Side-chain requirements for a nanobody against a Pelobates pyrin domain

The site examined on this pyrin domain-containing protein from Pelobates posed a problem of mixed chemistry. Nonpolar side chains lay among charged ones, on helices bordered by loops. A binder had to cover the nonpolar surface without depriving nearby polar groups of hydrogen-bonding partners. None of the nanobodies described here was made or assayed, and all structures and outcomes were computed.

Target sequence: MARTTRGLILSALEDLLEVDFRRFKNHLNDATIITGFGPIPRGRLENADRMDTANIVYNHFSERNSLIATIITLEAIDQRSLADRLRNEIPANYQADLR

Starting nanobody sequence: QVQLVETGGGLVQPGGSLKLSCAASGSILSDKYNGWYRQAPGKQRELVATMLGEDLIISEDSVKGRFTISRDNAKNTVYLQMNSLKPEDTAVYYCNAIEFGGRIKAYWGQGTQVTVSS

Predicted starting complex, target first:
Amino acid sequence: MARTTRGLILSALEDLLEVDFRRFKNHLNDATIITGFGPIPRGRLENADRMDTANIVYNHFSERNSLIATIITLEAIDQRSLADRLRNEIPANYQADLR
Amino acid sequence: QVQLVETGGGLVQPGGSLKLSCAASGSILSDKYNGWYRQAPGKQRELVATMLGEDLIISEDSVKGRFTISRDNAKNTVYLQMNSLKPEDTAVYYCNAIEFGGRIKAYWGQGTQVTVSS
């Protein structure tokens, strides 16, 4: 059970092939603008592994925004299957009714 | 070419309601992401509510049950219904949207002021 936000992000990144993980990092800063947060310094991402990157994303954004940014970035790199899985794993208390 | 315009802000007493609109001009709003954020003086911009695709809404605990995000694709407009307003809801409210096309492009509106005061 990946019960923490950091754990959910890491689990998604661990399922990326290396080429797709590089694409994730390359597109991640596009998502920072969506949440109103500034860009993550390139030097922090350049050599970050999946665990490092999950920590960077979790600490850079507010908790809910880190999930939003992760999902949007997965969509942008055509990882719909992983994005959909992460959507399904979002804690119910973060979610609101469609209306 | 997408422009977003927020309307519906104003002065309201505690316990009151407002409905904010975010109308897009040019390209249609993305079905992948539409969001509302707010920023009070001296504070960081914070999440209010987002729509992630067709069926997922994420909102902050402080507004859950009081604020409702919705979208009308025919009118190219996103809404935020705000009920049971409190003084701590006072802020500039911003909508945003994204466009996918090789890279993510994000668009922000200019903001609309909501003031909750007796």

Residues were numbered sequentially along each chain, not by an antibody scheme. In the starting model, the binder's CDR1 and CDR3 covered target I34 and I72, while CDR2 lay against target I68 and paired with the backbone of target Y94 and A96. Each mutant was compared with the parent sequence, meaning the best design up to that point.

(1) For the Y33→T mutant, the predicted binding affinity declined. In CDR1, the tyrosine had rested against target I34, I68 and I72, whereas threonine only grazed I72. The short side chain probably could not span this nonpolar patch, and the parent sequence was kept.

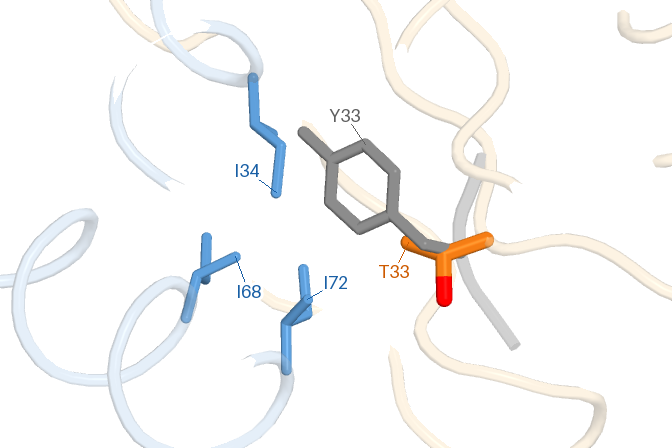
Y33→T is shown with the old side chain in gray, the new one in orange, and target I34, I68 and I72 in blue. Dashes in these pictures mark polar contacts in a single prediction; only those that persist from model to model count as bonds in the text.

(2) The L52→Y and I104→L mutations together severely compromised predicted affinity. In CDR2, residue 52 left target I68 for I71 and R87 and formed a hydrogen bond to E75. In CDR3, residue 104 kept its nonpolar partners but lost target D30, and the binder's Y37 lost its hydrogen bond to target N65. The new contacts apparently did not repay these losses, though neither mutation could be blamed alone.

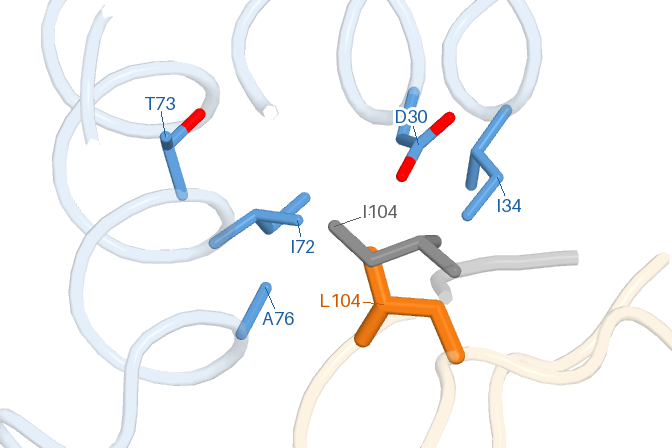
I104→L is shown with target D30, I34, I72, T73 and A76.

(3) The main point about Y33→Q was that it greatly weakened the predicted interaction. The mutant could not be placed reliably on the target, so its contacts were unknown. A flexible, polar amide was plausibly a poor substitute for a ring lying against target I34, I68 and I72.

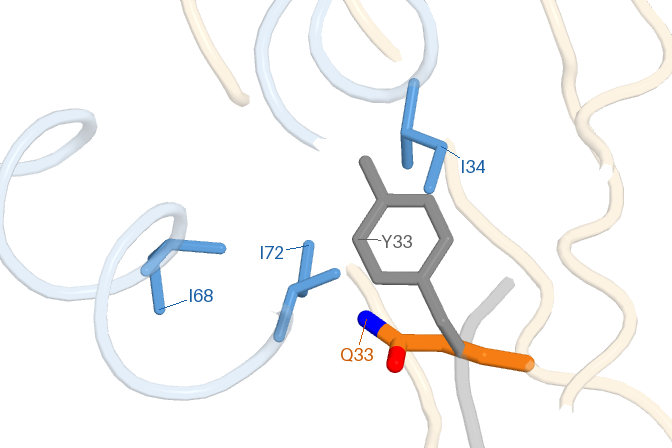
Y33→Q is shown with target I34, I68 and I72.

(4) For the mutant carrying L52→Y and G102→Q, the computed strength of binding shrank sharply. Y52 again traded target I68 for I71, E75 and R87, and the binder's I57 lost its backbone pairing with target A96. In CDR3, G102 had made a backbone hydrogen bond to target H27, but glutamine found no lasting partner. Either mutation might have disturbed the fit.

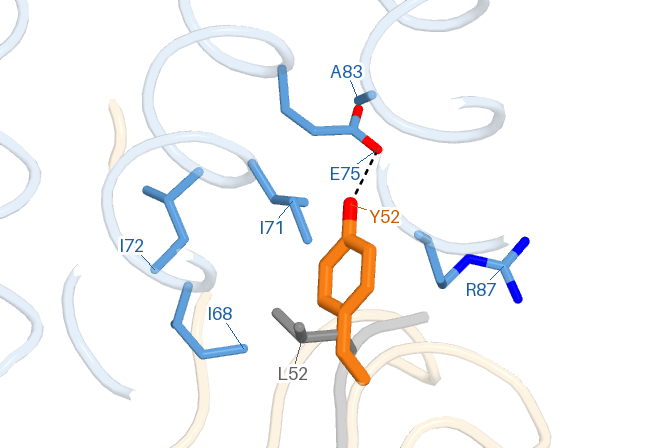
L52→Y is shown with target I68, I71, I72, E75, A83 and R87.

(5) Introduced into the parent sequence, I98→W boosted predicted binding. This CDR3 isoleucine had touched target I34 and I72. Tryptophan kept I72, reached I33 and I68, and formed a hydrogen bond to the backbone of I33, while nearby framework contacts rearranged. The indole probably suited the site because it combines a broad nonpolar face with a hydrogen-bond donor. This mutant became the parent sequence.

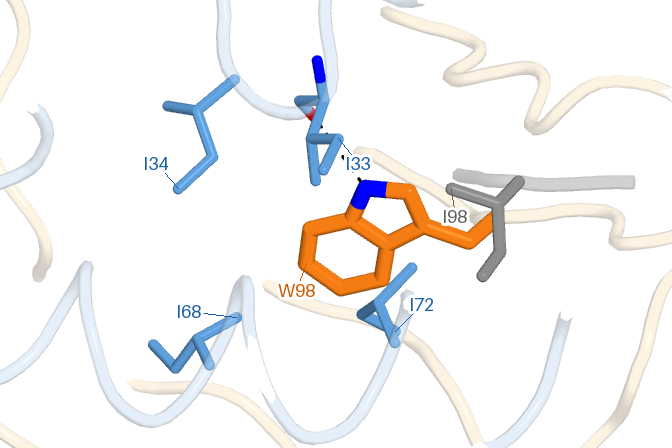
I98→W is shown with target I33, I34, I68 and I72.

(6) The verdict on Y33→T in this new background was a large predicted loss of affinity. With W98 present, the binder's Y33 had shifted to lie against target I72 and E75, forming hydrogen bonds to E75 and R87. Threonine again only brushed I72. The loss of polar as well as nonpolar contacts may explain the heavier penalty.

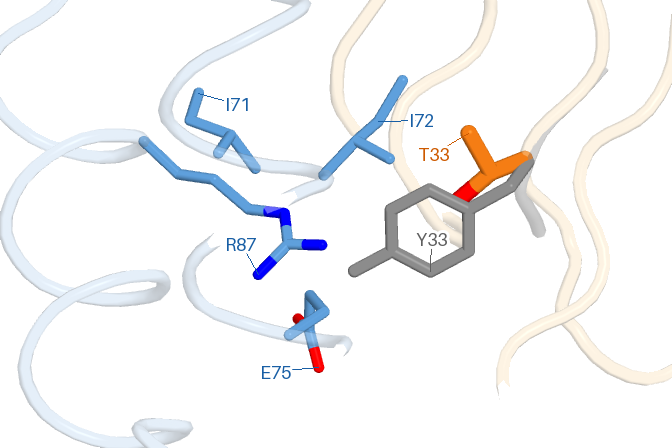
Y33→T is shown with target I71, I72, E75 and R87.

(7) For the L52→V mutant, the predicted affinity held roughly steady. Leucine had contacted target I68, and valine contacted I71 instead. One aliphatic contact seemed to replace another with little consequence, and the parent sequence retained leucine.

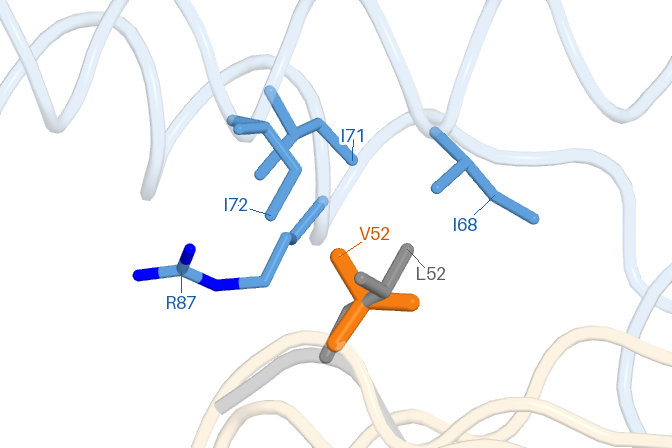
L52→V is shown with target I68, I71, I72 and R87.

(8) The I58→Y and G102→Q mutations heavily compromised predicted affinity. No dependable binding geometry emerged. In the parent sequence, I58 of CDR2 sat against target R64 and I90, while G102 only skimmed target H27. A ring may have crowded the former site, or glutamine may have restricted CDR3, but the two effects could not be separated.

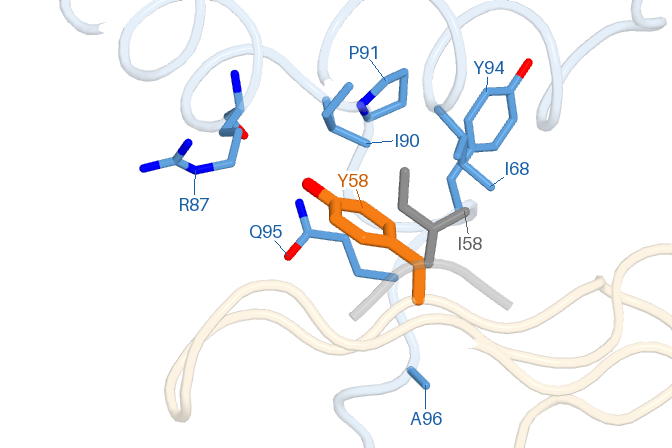
I58→Y, laid onto the parent pose, is shown with target I68, R87, I90, P91, Y94, Q95 and A96.

(9) The notable feature of L56→F with S59→I was that the pair strengthened the predicted interaction. Both lay in CDR2. Phenylalanine kept target R87 and I90 and exchanged Q95 for N88. Isoleucine preserved the serine's backbone hydrogen bonds to target R64 and Y94 and added contact with A96. Extra nonpolar surface around an intact backbone pairing was a plausible cause, although neither mutation was examined alone. Both entered the parent sequence.

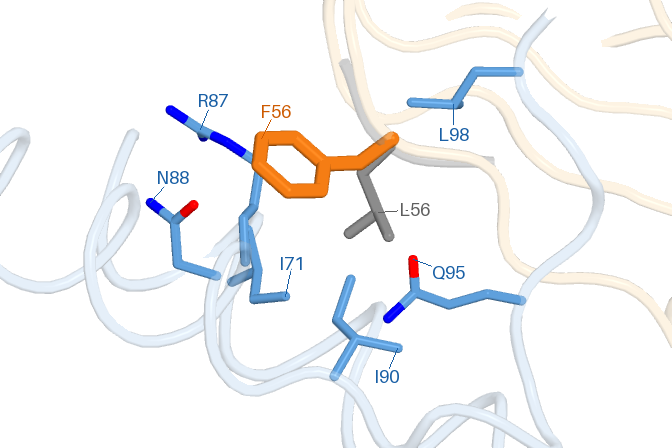
L56→F is shown with target I71, R87, N88, I90, Q95 and L98.

(10) For the mutant combining Y33→W and T50→N, the modelled strength of binding fell steeply. Its position on the target was uncertain. Tryptophan removed the hydroxyl that had bonded to target E75 and R87, and asparagine put an amide where T50 of CDR2 had met target I68. Either could have been responsible, but an aromatic ring at position 33 was not enough to sustain this mutant.

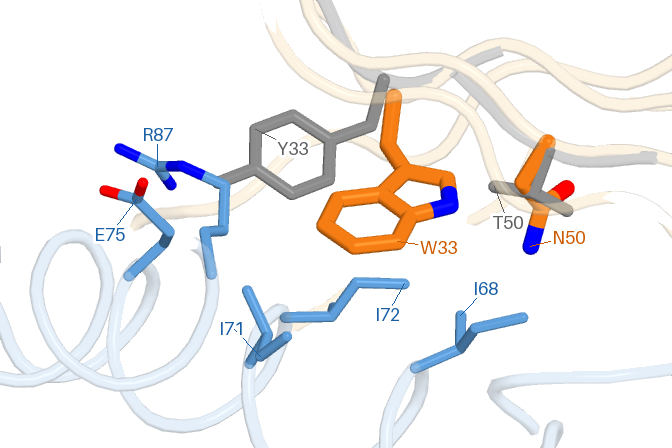
Y33→W and T50→N, laid onto the parent pose, are shown with target I68, I71, I72, E75 and R87.

(11) Placed in the parent sequence, I57→A and R103→S improved predicted binding. Alanine kept the backbone pairing with target A96 and the contact with L98. In CDR3, serine gave up the arginine's salt bridge to target D30 and scarcely reached the target. Meanwhile, the binder's L52 gained target I71, I72 and a backbone hydrogen bond to R87, while its Y33 lost R87. The smaller residues may have let the loops settle, though the local contacts did not explain the gain. Both were carried forward.

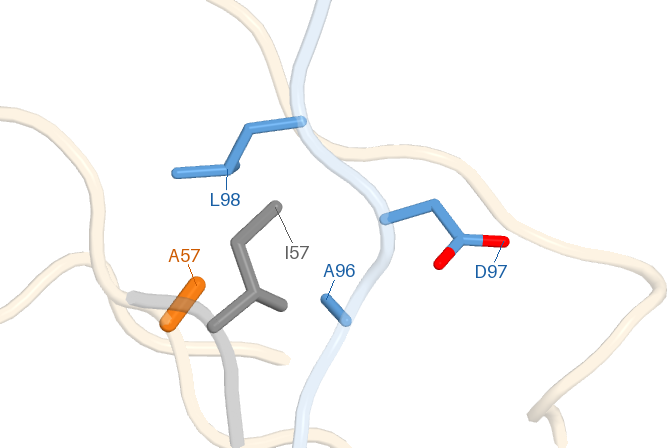
I57→A is shown with target A96, D97 and L98.

(12) The reading on Y33→N with D55→T was a large predicted drop in affinity. Asparagine held none of the tyrosine's contacts with target I72 and E75, and the binder's L52 lost target I68 and I72. Residue 55 in CDR2 remained at the fringe of target L98. Given the earlier single mutants, removal of the tyrosine was the likelier cause.

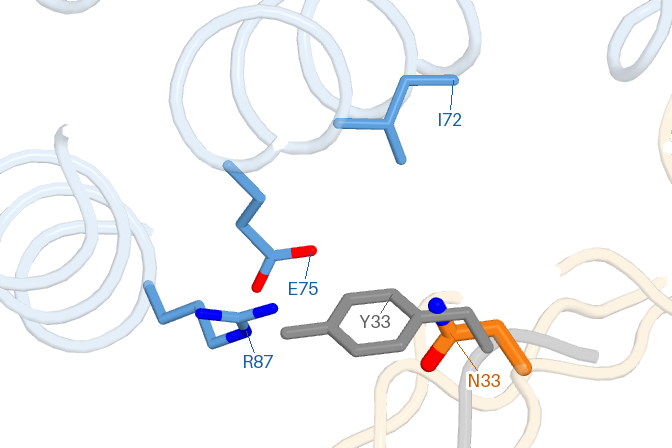
Y33→N is shown with target I72, E75 and R87.

(13) For the F56→D and A57→V mutant, the predicted affinity declined markedly. No trustworthy model of the complex was obtained. Aspartate might have seemed a partner for target R87, but it removed a ring that also covered I90 and Q95, and burying its charge would be costly. Valine's effect beside target A96 was not isolated.

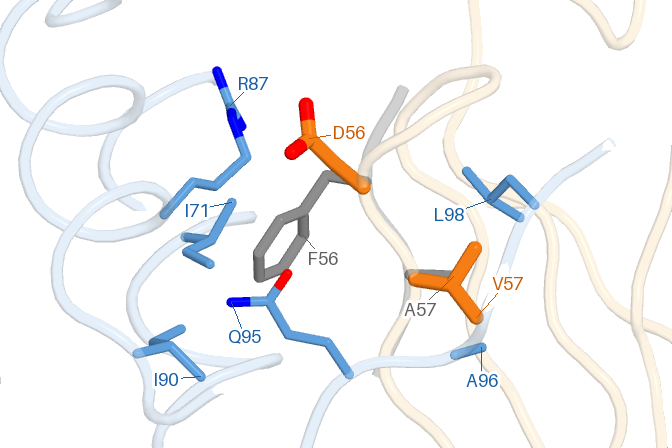
F56→D and A57→V, laid onto the parent pose, are shown with target I71, R87, I90, Q95, A96 and L98.

(14) The A57→Y and I104→L mutations compromised predicted affinity. Tyrosine lost the backbone pairing with target A96 and made only glancing contact with I90, Y94 and Q95. Leucine kept target I33, I72 and A76 but exchanged H27 and T73 for A31. The ring may have displaced the CDR2 backbone, although leucine's different branching could also have contributed.

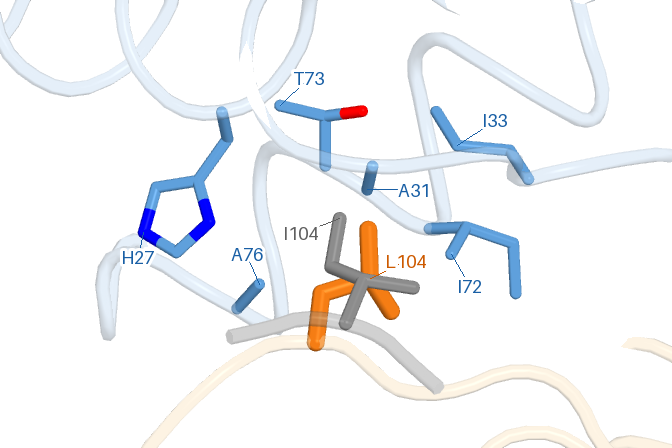
I104→L is shown with target H27, A31, I33, I72, T73 and A76.

(15) The essential result for D55→N with F56→P was a much weaker predicted interaction. The binder shifted, and both new residues merely grazed target R87. The phenylalanine's contacts with target I90 and Q95 disappeared, as did that of the binder's A57 with target L98. Proline, which lacks the ring's reach and constrains the backbone, was the more probable cause, since residue 55 had contributed little contact.

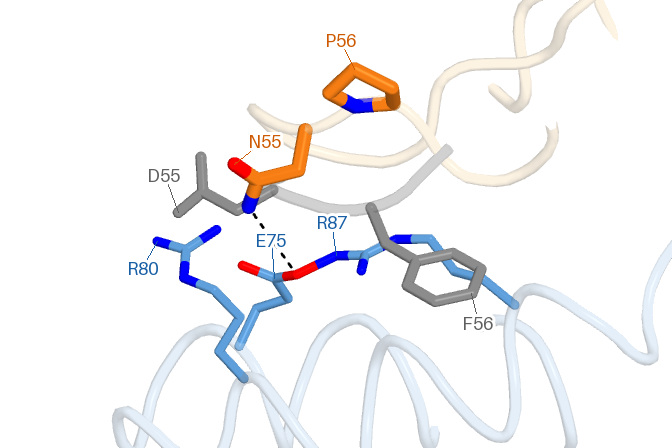
F56→P and D55→N, with the parent binder laid onto the new pose, are shown with target E75, R80 and R87.

(16) For the A57→T and W98→I mutant, the expected strength of binding shrank greatly. Threonine formed a hydrogen bond to the backbone of target A96, but the backbone-to-backbone pairing and the L98 contact were gone. Isoleucine returned to target I34 and I72, giving up I33 and I68. Reversing the earlier tryptophan gain probably accounted for part of the loss.

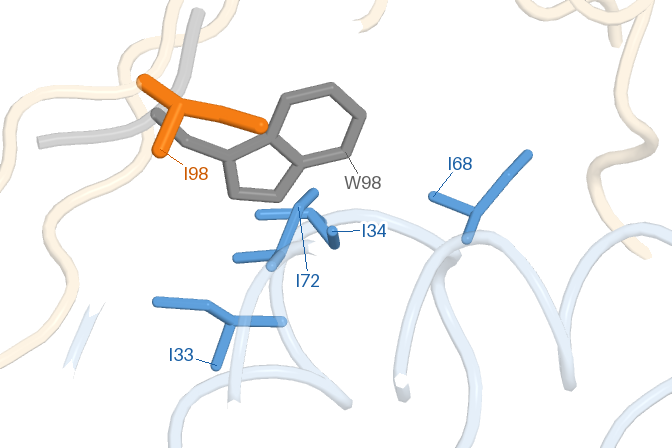
W98→I is shown with target I33, I34, I68 and I72.

(17) Swapped into the parent sequence, L52→Y and I59→H badly impaired predicted binding. The model could not settle on a placement. L52 had fitted against target I68, I71 and I72, where tyrosine may have been too bulky, and histidine put a polar ring where I59 had met target A96. Every mutant containing Y52 fared poorly, but each also carried another mutation.

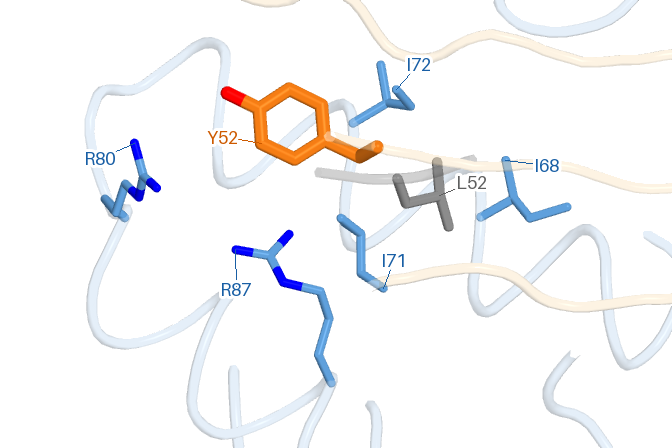
L52→Y, laid onto the parent pose, is shown with target I68, I71, I72, R80 and R87.

(18) The assessment of Y33→V with W98→R was a large predicted loss of affinity. No credible complex was found. Valine could not supply the tyrosine's hydrogen bond to target E75, and arginine brought a charge to the site formed by target I33, I68 and I72. Both mutations probably exposed nonpolar surface that the rings had covered.

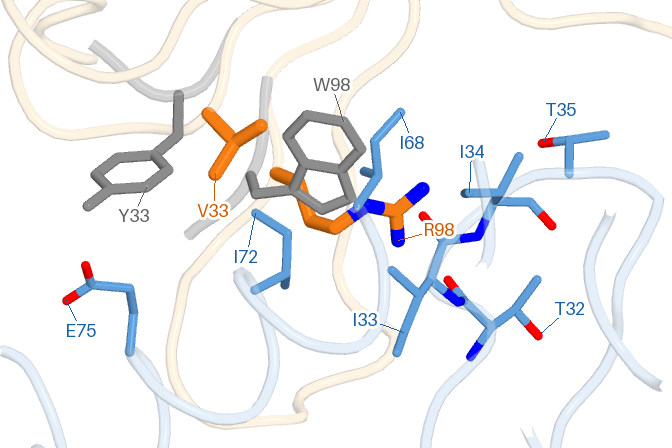
W98→R and Y33→V, laid onto the parent pose, are shown with target T32, I33, I34, T35, I68, I72 and E75.

(19) For the A57→I and W98→I mutant, the predicted affinity declined steeply. I57 preserved the backbone pairing with target A96 and contacted both A96 and L98. I98 again lost target I68 and the hydrogen bond to I33. Because residue 57 kept its contacts, the missing indole was the likelier explanation, and the parent sequence stood.

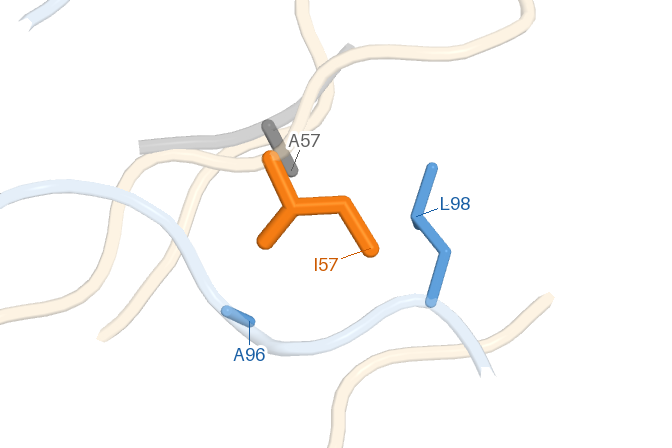
A57→I is shown with target A96 and L98.

The best design was therefore mutant 11, which combined L56→F, I57→A, S59→I, I98→W and R103→S. It was predicted to bind far better than the starting nanobody, and its interface was modelled with confidence.

Final nanobody sequence: QVQLVETGGGLVQPGGSLKLSCAASGSILSDKYNGWYRQAPGKQRELVATMLGEDFAIIEDSVKGRFTISRDNAKNTVYLQMNSLKPEDTAVYYCNAWEFGGSIKAYWGQGTQVTVSS

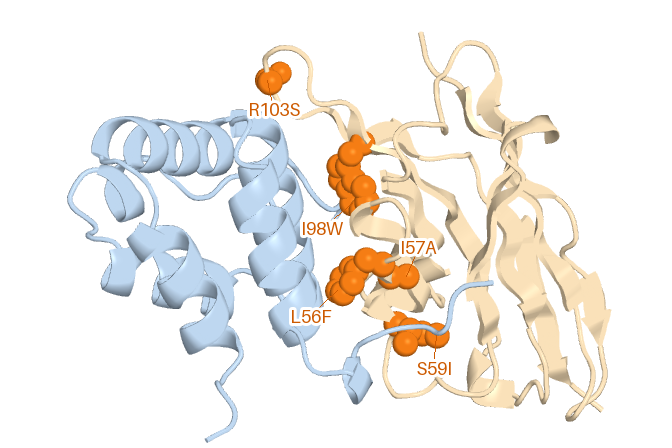
The final complex is shown with the target in pale blue, the binder in pale orange, and the side chains that differ from the start as orange spheres.

The predictions favored a binder that covered target I33, I68 and I72 with rings able to form hydrogen bonds. The clearest preferences were tryptophan at binder position 98, bonded to the backbone of target I33, and tyrosine at position 33, reaching target E75. The binder's F100 and I104 extended this nonpolar cover to target A76.

In CDR2, the predictions favored a modest aliphatic residue at position 52, either leucine or valine, and intact backbone pairing of positions 57 and 59 with target A96 and Y94. Phenylalanine at 56, alanine at 57 and isoleucine at 59 were favored only as members of pairs, and the salt bridge from position 103 to target D30 appeared dispensable. The predictions argued against replacing Y33 or W98 and, less certainly because the mutations came in pairs, against tyrosine at 52, 57 or 58, aspartate or proline at 56, glutamine at 102 and leucine at 104.